The target is the iron-sulfur cluster assembly protein CyaY from Actinobacillus succinogenes.

Target sequence: MNVAEFHQNIDQLWDSIEEQLEAQDADADCDRQGSVFTITFDDRSQIVVNKQEPLLELWLASRLGGLHFAWKNNDWVNGQGVRFWDALTEACQAHGEQVSFI

Starting nanobody, numbered sequentially along the chain: EVQLVESGGGLVQAGGSLRLFCAASGFTIGSYNTAWLRQAPGKRREWVAYISANGKILYADSVRDRFTISRDNAKNTVSLQMNSLKPEDTAIYFCAAREAPPPGSTRTSSRYAHWGQGTQVTVSS

Here is the predicted structure of the unmutated complex.
């Protein structure tokens, strides 16, 4: 994955997050600033998803802690084999939104 | 003023089909993100199908391969074709919409702004 593909992939991933939150009627607001995507929930808590371009990594921060994902086998996966989408699902639940990402 | 009106609900036997319509007035449906959601007695409202202004389509797992959402810009409607209906599909079906964010927007909300009053679908066994 080169740098251009990295940005295109993550921009599409951010679009998908917004679409899936909207489709499922989640109570959340999204904001994009540079390499940082922030989800703000009704209780004012946040999930942060950011690009780490030097490492070509996707980083997720939530109430459950921080996770770092790399592009492997057409998916974002961390060192323990956890998929980004599954981690985001659990993070949203920890922030009070019962949504499932695919 | 934006209004959404659902129609097409009714009583149908299991295995049957039904088509719901969501008619928009006061705006052009093609610039809105639109969804069908449903609520059965005693249960939380759950999403069913979604179509974005740019044509992205999503389905809940429970209805994938049986339901089809589509948009008709000429009639200013969004519809839901429901095939192979089951008793568990019994619910009030709502149409909901919000204006799609302008291209290049850095802030968005996931909440639907406009809701129809709902149409009842009853599937008998």
């Amino acid at each position: 994955m080169n740098v251009a593909e990295f940005h295109q992939n993550i921009d599409q991933l951010w679009d998908s997050i917004e679409e899936q939150l909207e489709a499922q009627d989640a109570d959340a607001d999204c904001d994009r600033q540079g390499s940082v995507f922030t989800i703000t929930f009704d209780d004012r808590s946040q999930i942060v998803v950011n690009k780490q371009e030097p490492l070509l990594e996707l980083w997720l921060a939530s109430r459950l802690g921080g996770l770092h994902f790399a592009w492997k086998n057409n998916d974002w996966v961390n060192g323990q084999g956890v998929r980004f989408w599954d981690a985001l699902t659990e993070a949203c639940q920890a922030h009070g939104e019962q949504v499932s990402f695919i | 003023e934006v209004q959404l009106v659902e129609s097409g609900g009714g009583l149908v036997q299991a295995g049957g089909s039904l088509r719901l319509f969501c008619a928009a007035s006061g705006f052009t449906i093609g610039s809105y993100n639109t969804a069908w959601l449903r609520q059965a007695p005693g249960k939380r409202r759950e999403w069913v199908a979604y179509i974005s202004a740019n044509g992205k389509i999503l389905y809940a797992d429970s209805v994938r391969d049986r339901f089809t959402i589509s948009r008709d810009n000429a009639k200013n409607t969004v519809s839901l074709q429901m095939n192979s209906l089951k008793p568990e599909d019994t619910a009030i079906y709502f149409c909901a919409a919000r204006e799609a964010p302008p291209p290049g927007s850095t802030r968005t909300s996931s909440r639907y702004a406009h809701w129809g009053q709902g149409t009842q679908v009853t599937v008998s066994s």

All structures and binding effects described here are predictions, not measurements.

The first mutant, T108→R in the binder's CDR3, is expected to leave affinity about unchanged. Threonine hydrogen-bonds to target E18, whereas arginine forms salt bridges with target E18 and E22 and keeps the backbone bond to target C30. The added charge pairing brings no net benefit, so the starting sequence remains the working design.

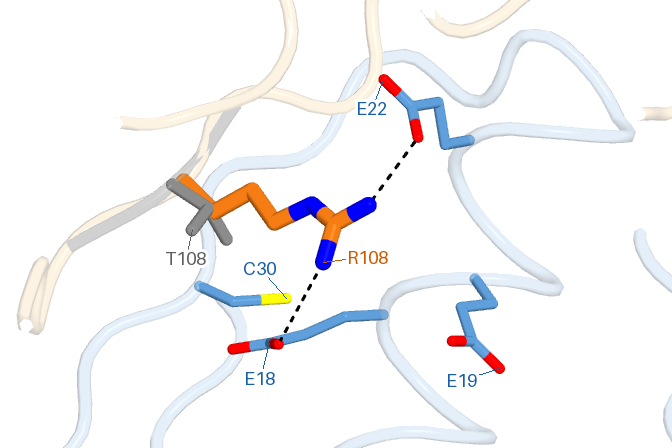
T108→R beside target E18, E19, E22 and C30, with the old side chain gray, the new one orange and target residues blue. These views use one predicted model apiece and draw its polar contacts as dashes; the text counts only contacts that most of the models share.

S110→I, also in CDR3, is neutral in the calculation. Isoleucine gives up serine's side-chain hydrogen bonds to the target backbone at A26 and A28, but extends its packing from target L21 and E22 to E18, A28 and C30. The broader packing plausibly offsets the lost bonds, and serine stays.

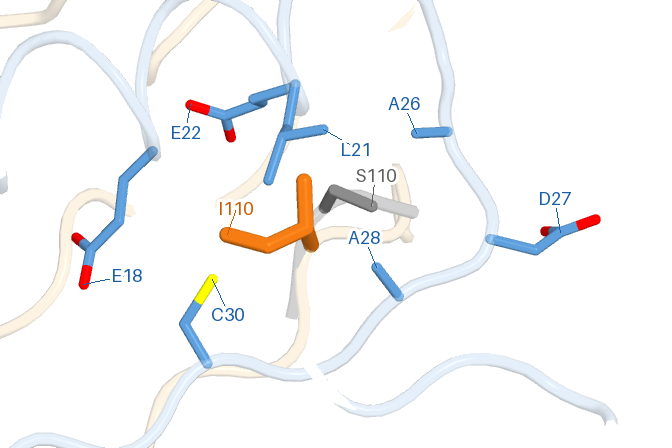
S110→I among target E18, L21, E22, A26, A28 and C30.

The CDR3 replacement P103→R is disfavored by the calculation. Neither residue makes lasting contact with the target, but binder R107 loses its salt bridge to target D31. Proline restricts the backbone, so it may help shape the loop for its neighbors.

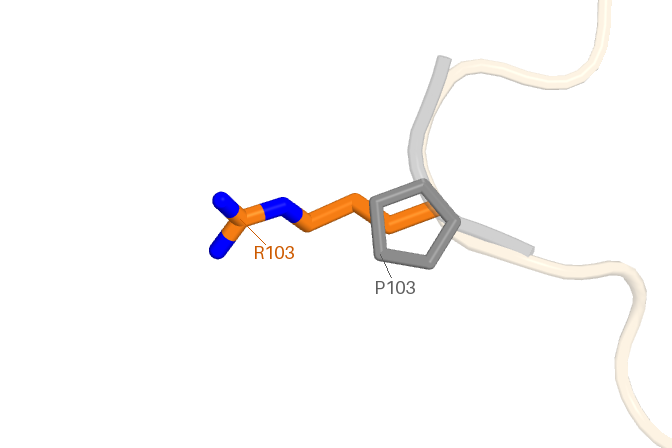
P103→R, with no target residue close enough to draw.

T108→Y is expected to reduce affinity. Tyrosine lies against target E18 and E22 and moves the side-chain hydrogen bond from E18 to E22. Elsewhere, binder R45 loses its salt bridge to target D25, and binder K56 and L58 leave target E19, suggesting that the ring fits only at a cost to other contacts.

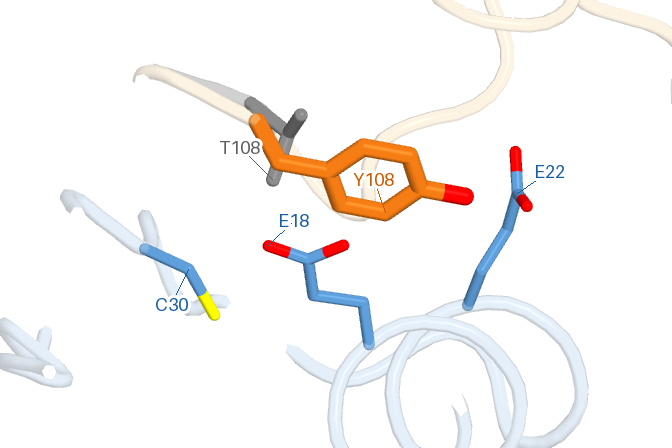
T108→Y with target E18, E22 and C30.

S110→A is disfavored by the calculation. Alanine retains the main-chain bond to target A28, but loses the hydroxyl's hydrogen bonds and the packing against target L21 and E22. Unlike isoleucine, it seems too small to compensate.

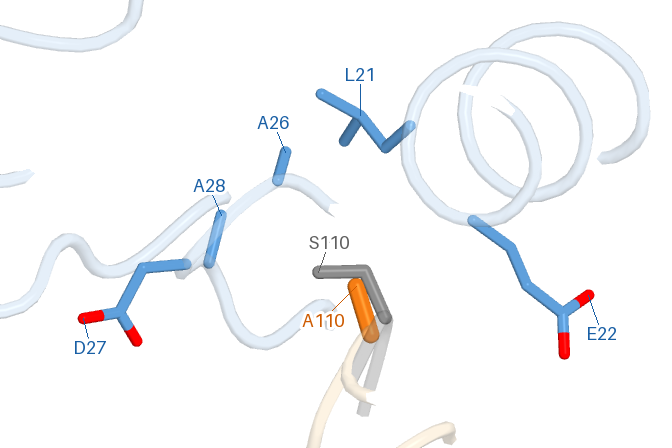
S110→A near target L21, E22, A26 and A28.

With R107→F in CDR3, predicted affinity stays about level. The salt bridge to target D31 gives way to ring packing against target D29, so a positive charge appears dispensable here. The working design keeps arginine.

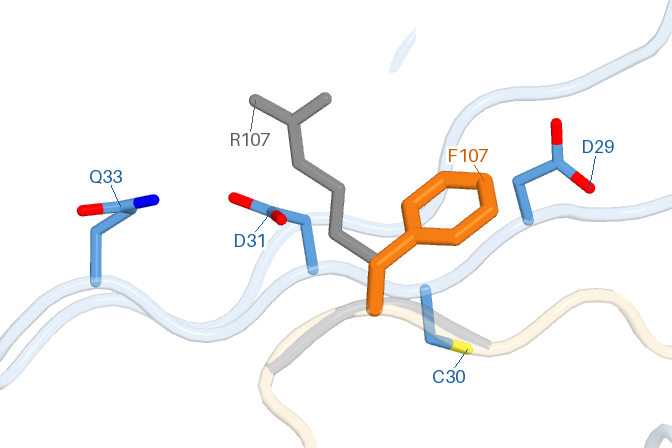
R107→F alongside target D29, C30, D31 and Q33.

R111→K, further along CDR3, is expected to reduce affinity. Arginine forms salt bridges with target D27 and D29, while lysine holds only D27. The charge is the same, so the likely difference is the ability of arginine's broad guanidinium group to span neighboring carboxylates.

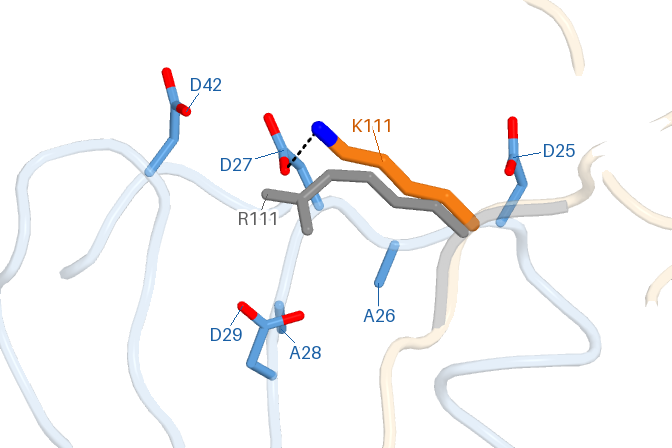
R111→K with target D25 through D29 and D42.

R111→Y is strongly disfavored by the calculation. Tyrosine lacks the charge that pairs with target D27 and D29, a probable cause. The mutant has no reliable modelled placement on the target, so its contacts cannot be described.

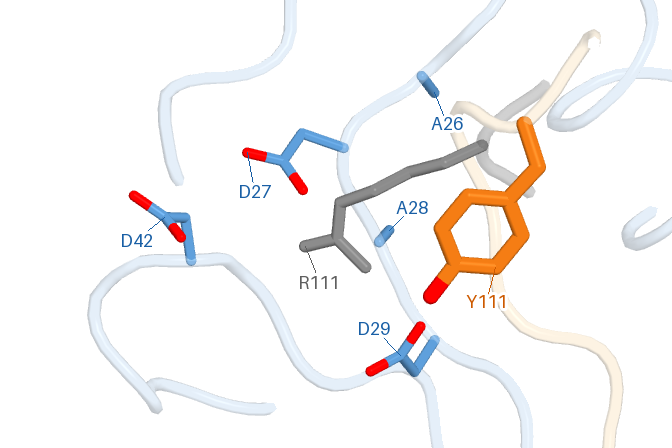
R111→Y near target D27, D29 and D42.

In CDR2, Y50→I is expected to reduce affinity sharply. Tyrosine rests against E22 and A23 of the target helix and hydrogen-bonds to E22. No trustworthy binding arrangement emerges for isoleucine, perhaps because its branched side chain offers neither a flat ring nor a polar group.

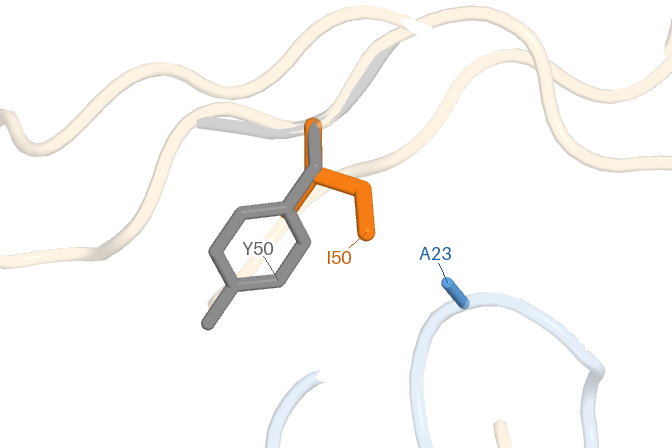
Y50→I near target A23, with the old binder laid onto the new pose.

Y50→H makes little difference to the calculation. Histidine preserves the hydrogen bond to target E22 and the packing against E22 and A23, although binder K56 and L58 lose their helix contacts. This supports the idea that a polar ring suits the position. Tyrosine is retained.

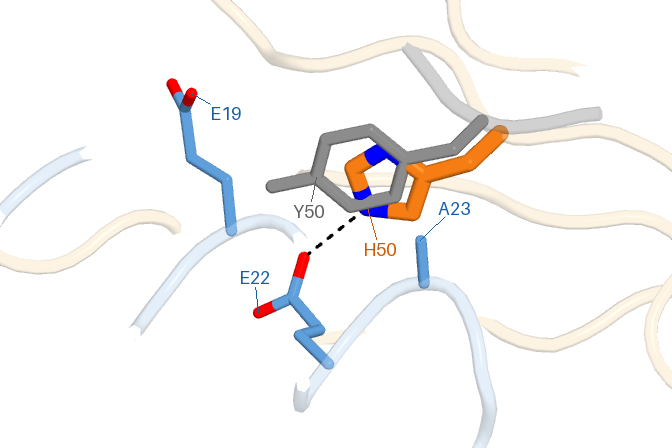
Y50→H with target E19, E22 and A23.

R98→K, at the base of CDR3, is expected to enhance affinity and enters the working design. Lysine keeps the salt bridge and packing with target E22 and adds a hydrogen bond to its backbone, so the shorter side chain may fit this site more closely.

The surroundings also rearrange. Binder framework residues R44 and D61 reach target Q98 and I102, respectively, while binder R45 loses its salt bridge and binder Y50 its hydrogen bond. CDR3 slips along the target strand, with binder S109 replacing S110 as the backbone partner of target A28.

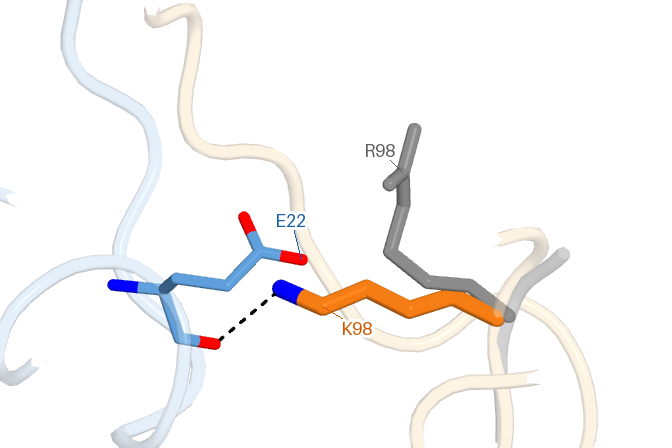
R98→K at target E22, with the old binder laid onto the new pose.

On this background, the CDR3 replacement Y112→F leaves predicted affinity about the same. Phenylalanine loses the hydrogen bond to the backbone of target A23, but keeps the packing against target A23 and D25 and adds E22. Binder R45 and Y50 regain their polar contacts, which may balance the loss. The replacement is not carried forward.

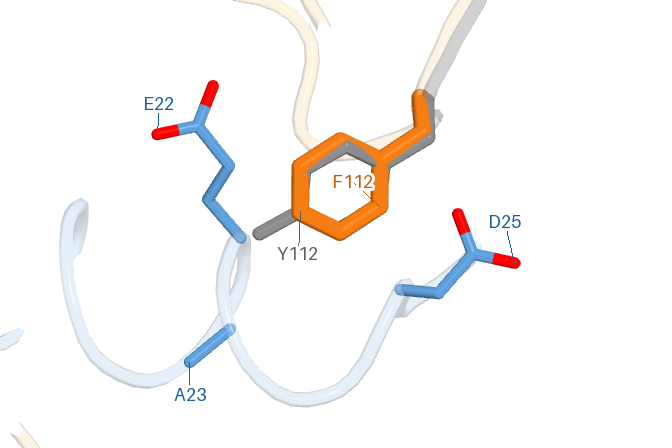
Y112→F with target E22, A23 and D25, the old binder superimposed on the new pose.

S109→N in CDR3 is disfavored by the calculation. In the working design, serine hydrogen-bonds to the target backbone at L21 and A26. The longer asparagine bonds to target A28 instead, and binder R107 and T108 lose their bonds to target C30 and D29. A compact side chain seems to suit this spot better.

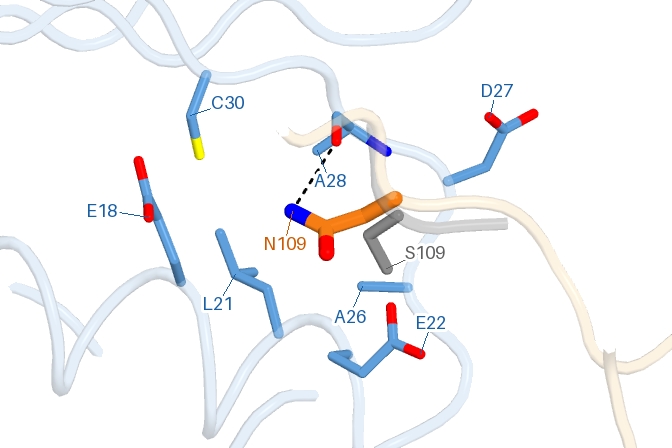
S109→N among target L21, A26, A28 and C30.

S110→A, now made alongside K98, is slightly favored by the calculation and joins the working design. In the rearranged loop, serine bonds only through its backbone, to target A26, and alanine merely grazes target E22, A26 and D27. Binder T106 gains a hydrogen bond to target D31. The hydroxyl has no target partner to lose this time, which may explain why the same replacement fares differently on the starting sequence.

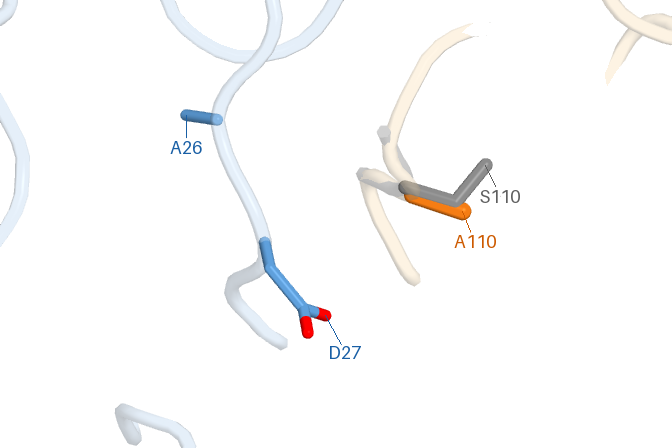
S110→A beside target A26 and D27.

T108→R, repeated with K98 and A110 present, is expected to reduce affinity greatly. Threonine here packs against and hydrogen-bonds to target D29. Arginine instead makes salt bridges to target E18 and E22 and a backbone bond to C30, while binder K98 loses its bond to the E22 backbone and binder P101 leaves E22. A replacement that is neutral on the starting sequence apparently conflicts with this loop arrangement.

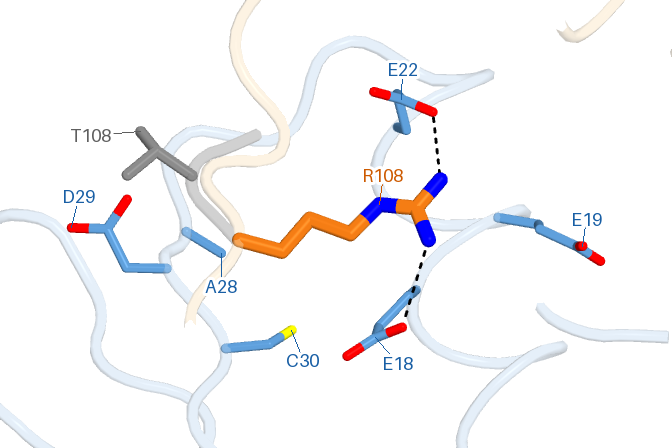
T108→R with target E18, E22, D29 and C30.

The CDR3 mutant S105→Y is heavily disfavored by the calculation. Serine only brushes target C30, D31 and R32, and tyrosine finds no stable partner. The binder shifts on the target, breaking the contacts of binder R44 with target Q98 and binder P101 with target E22. The bulky ring may be hard to accommodate beside the strand.

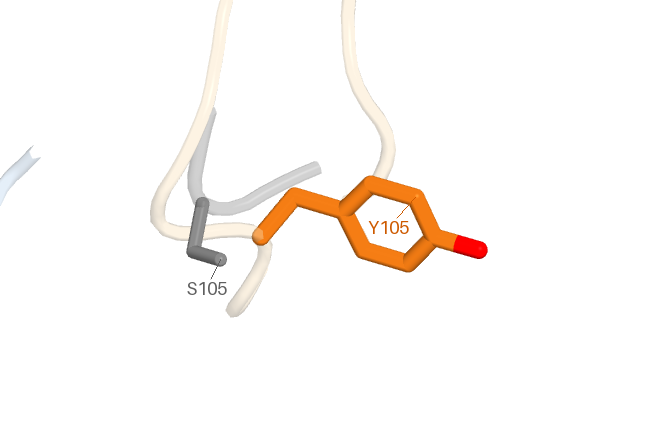
S105→Y, with no target residue within drawing range.

Y112→L is expected to enhance affinity and is kept. Leucine gives up tyrosine's hydrogen bonds to the target backbone at E22 and A23, but still packs against target D25 and bonds to it through the main chain. Binder R45 recovers its salt bridge to D25, and binder N33 and Y50 gain packing against target E22 and E19, respectively. The smaller side chain may let these neighbors settle, and CDR3 returns to its starting alignment along the target strand.

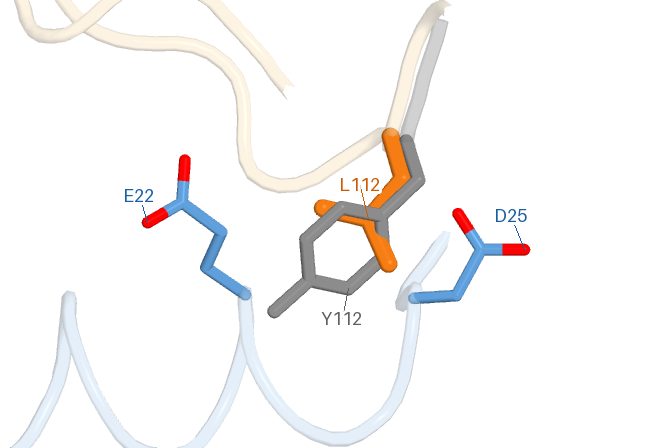
Y112→L with target E22 and D25, the old binder superimposed on the new pose.

The best design overall is R98→K + S110→A + Y112→L, which the calculation strongly favors over the start and models with a confident interface.

Its sequence is: EVQLVESGGGLVQAGGSLRLFCAASGFTIGSYNTAWLRQAPGKRREWVAYISANGKILYADSVRDRFTISRDNAKNTVSLQMNSLKPEDTAIYFCAAKEAPPPGSTRTSARLAHWGQGTQVTVSS

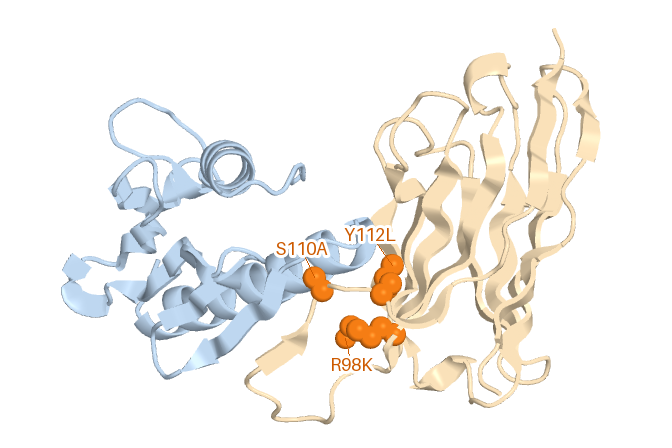
The whole final complex, with the target pale blue, the binder pale orange and the side chains that differ from the start as orange spheres.

The predictions favor a binder that meets this acidic surface with well-placed positive charges: lysine at 98 for target E22, arginine at 111 for target D27 and D29, and framework R45 for target D25. A hydrogen-bonding ring at binder position 50, tyrosine or histidine, suits the target helix, which binder N33, W47, K56 and L58 also cover. Leucine is preferred at 112, joining binder W115 against target D25. The backbones of binder T106, T108 and A110 pair with target R32, C30 and A28, and alanine at 110 is favored only with K98 present.

The predictions argue against tyrosine at binder positions 105, 108 or 111, lysine at 111, isoleucine at 50, asparagine at 109 and arginine in place of P103. Extra positive charge is not enough even on this acidic target, as arginine at 108 shows, and each replacement needs judging together with those already present.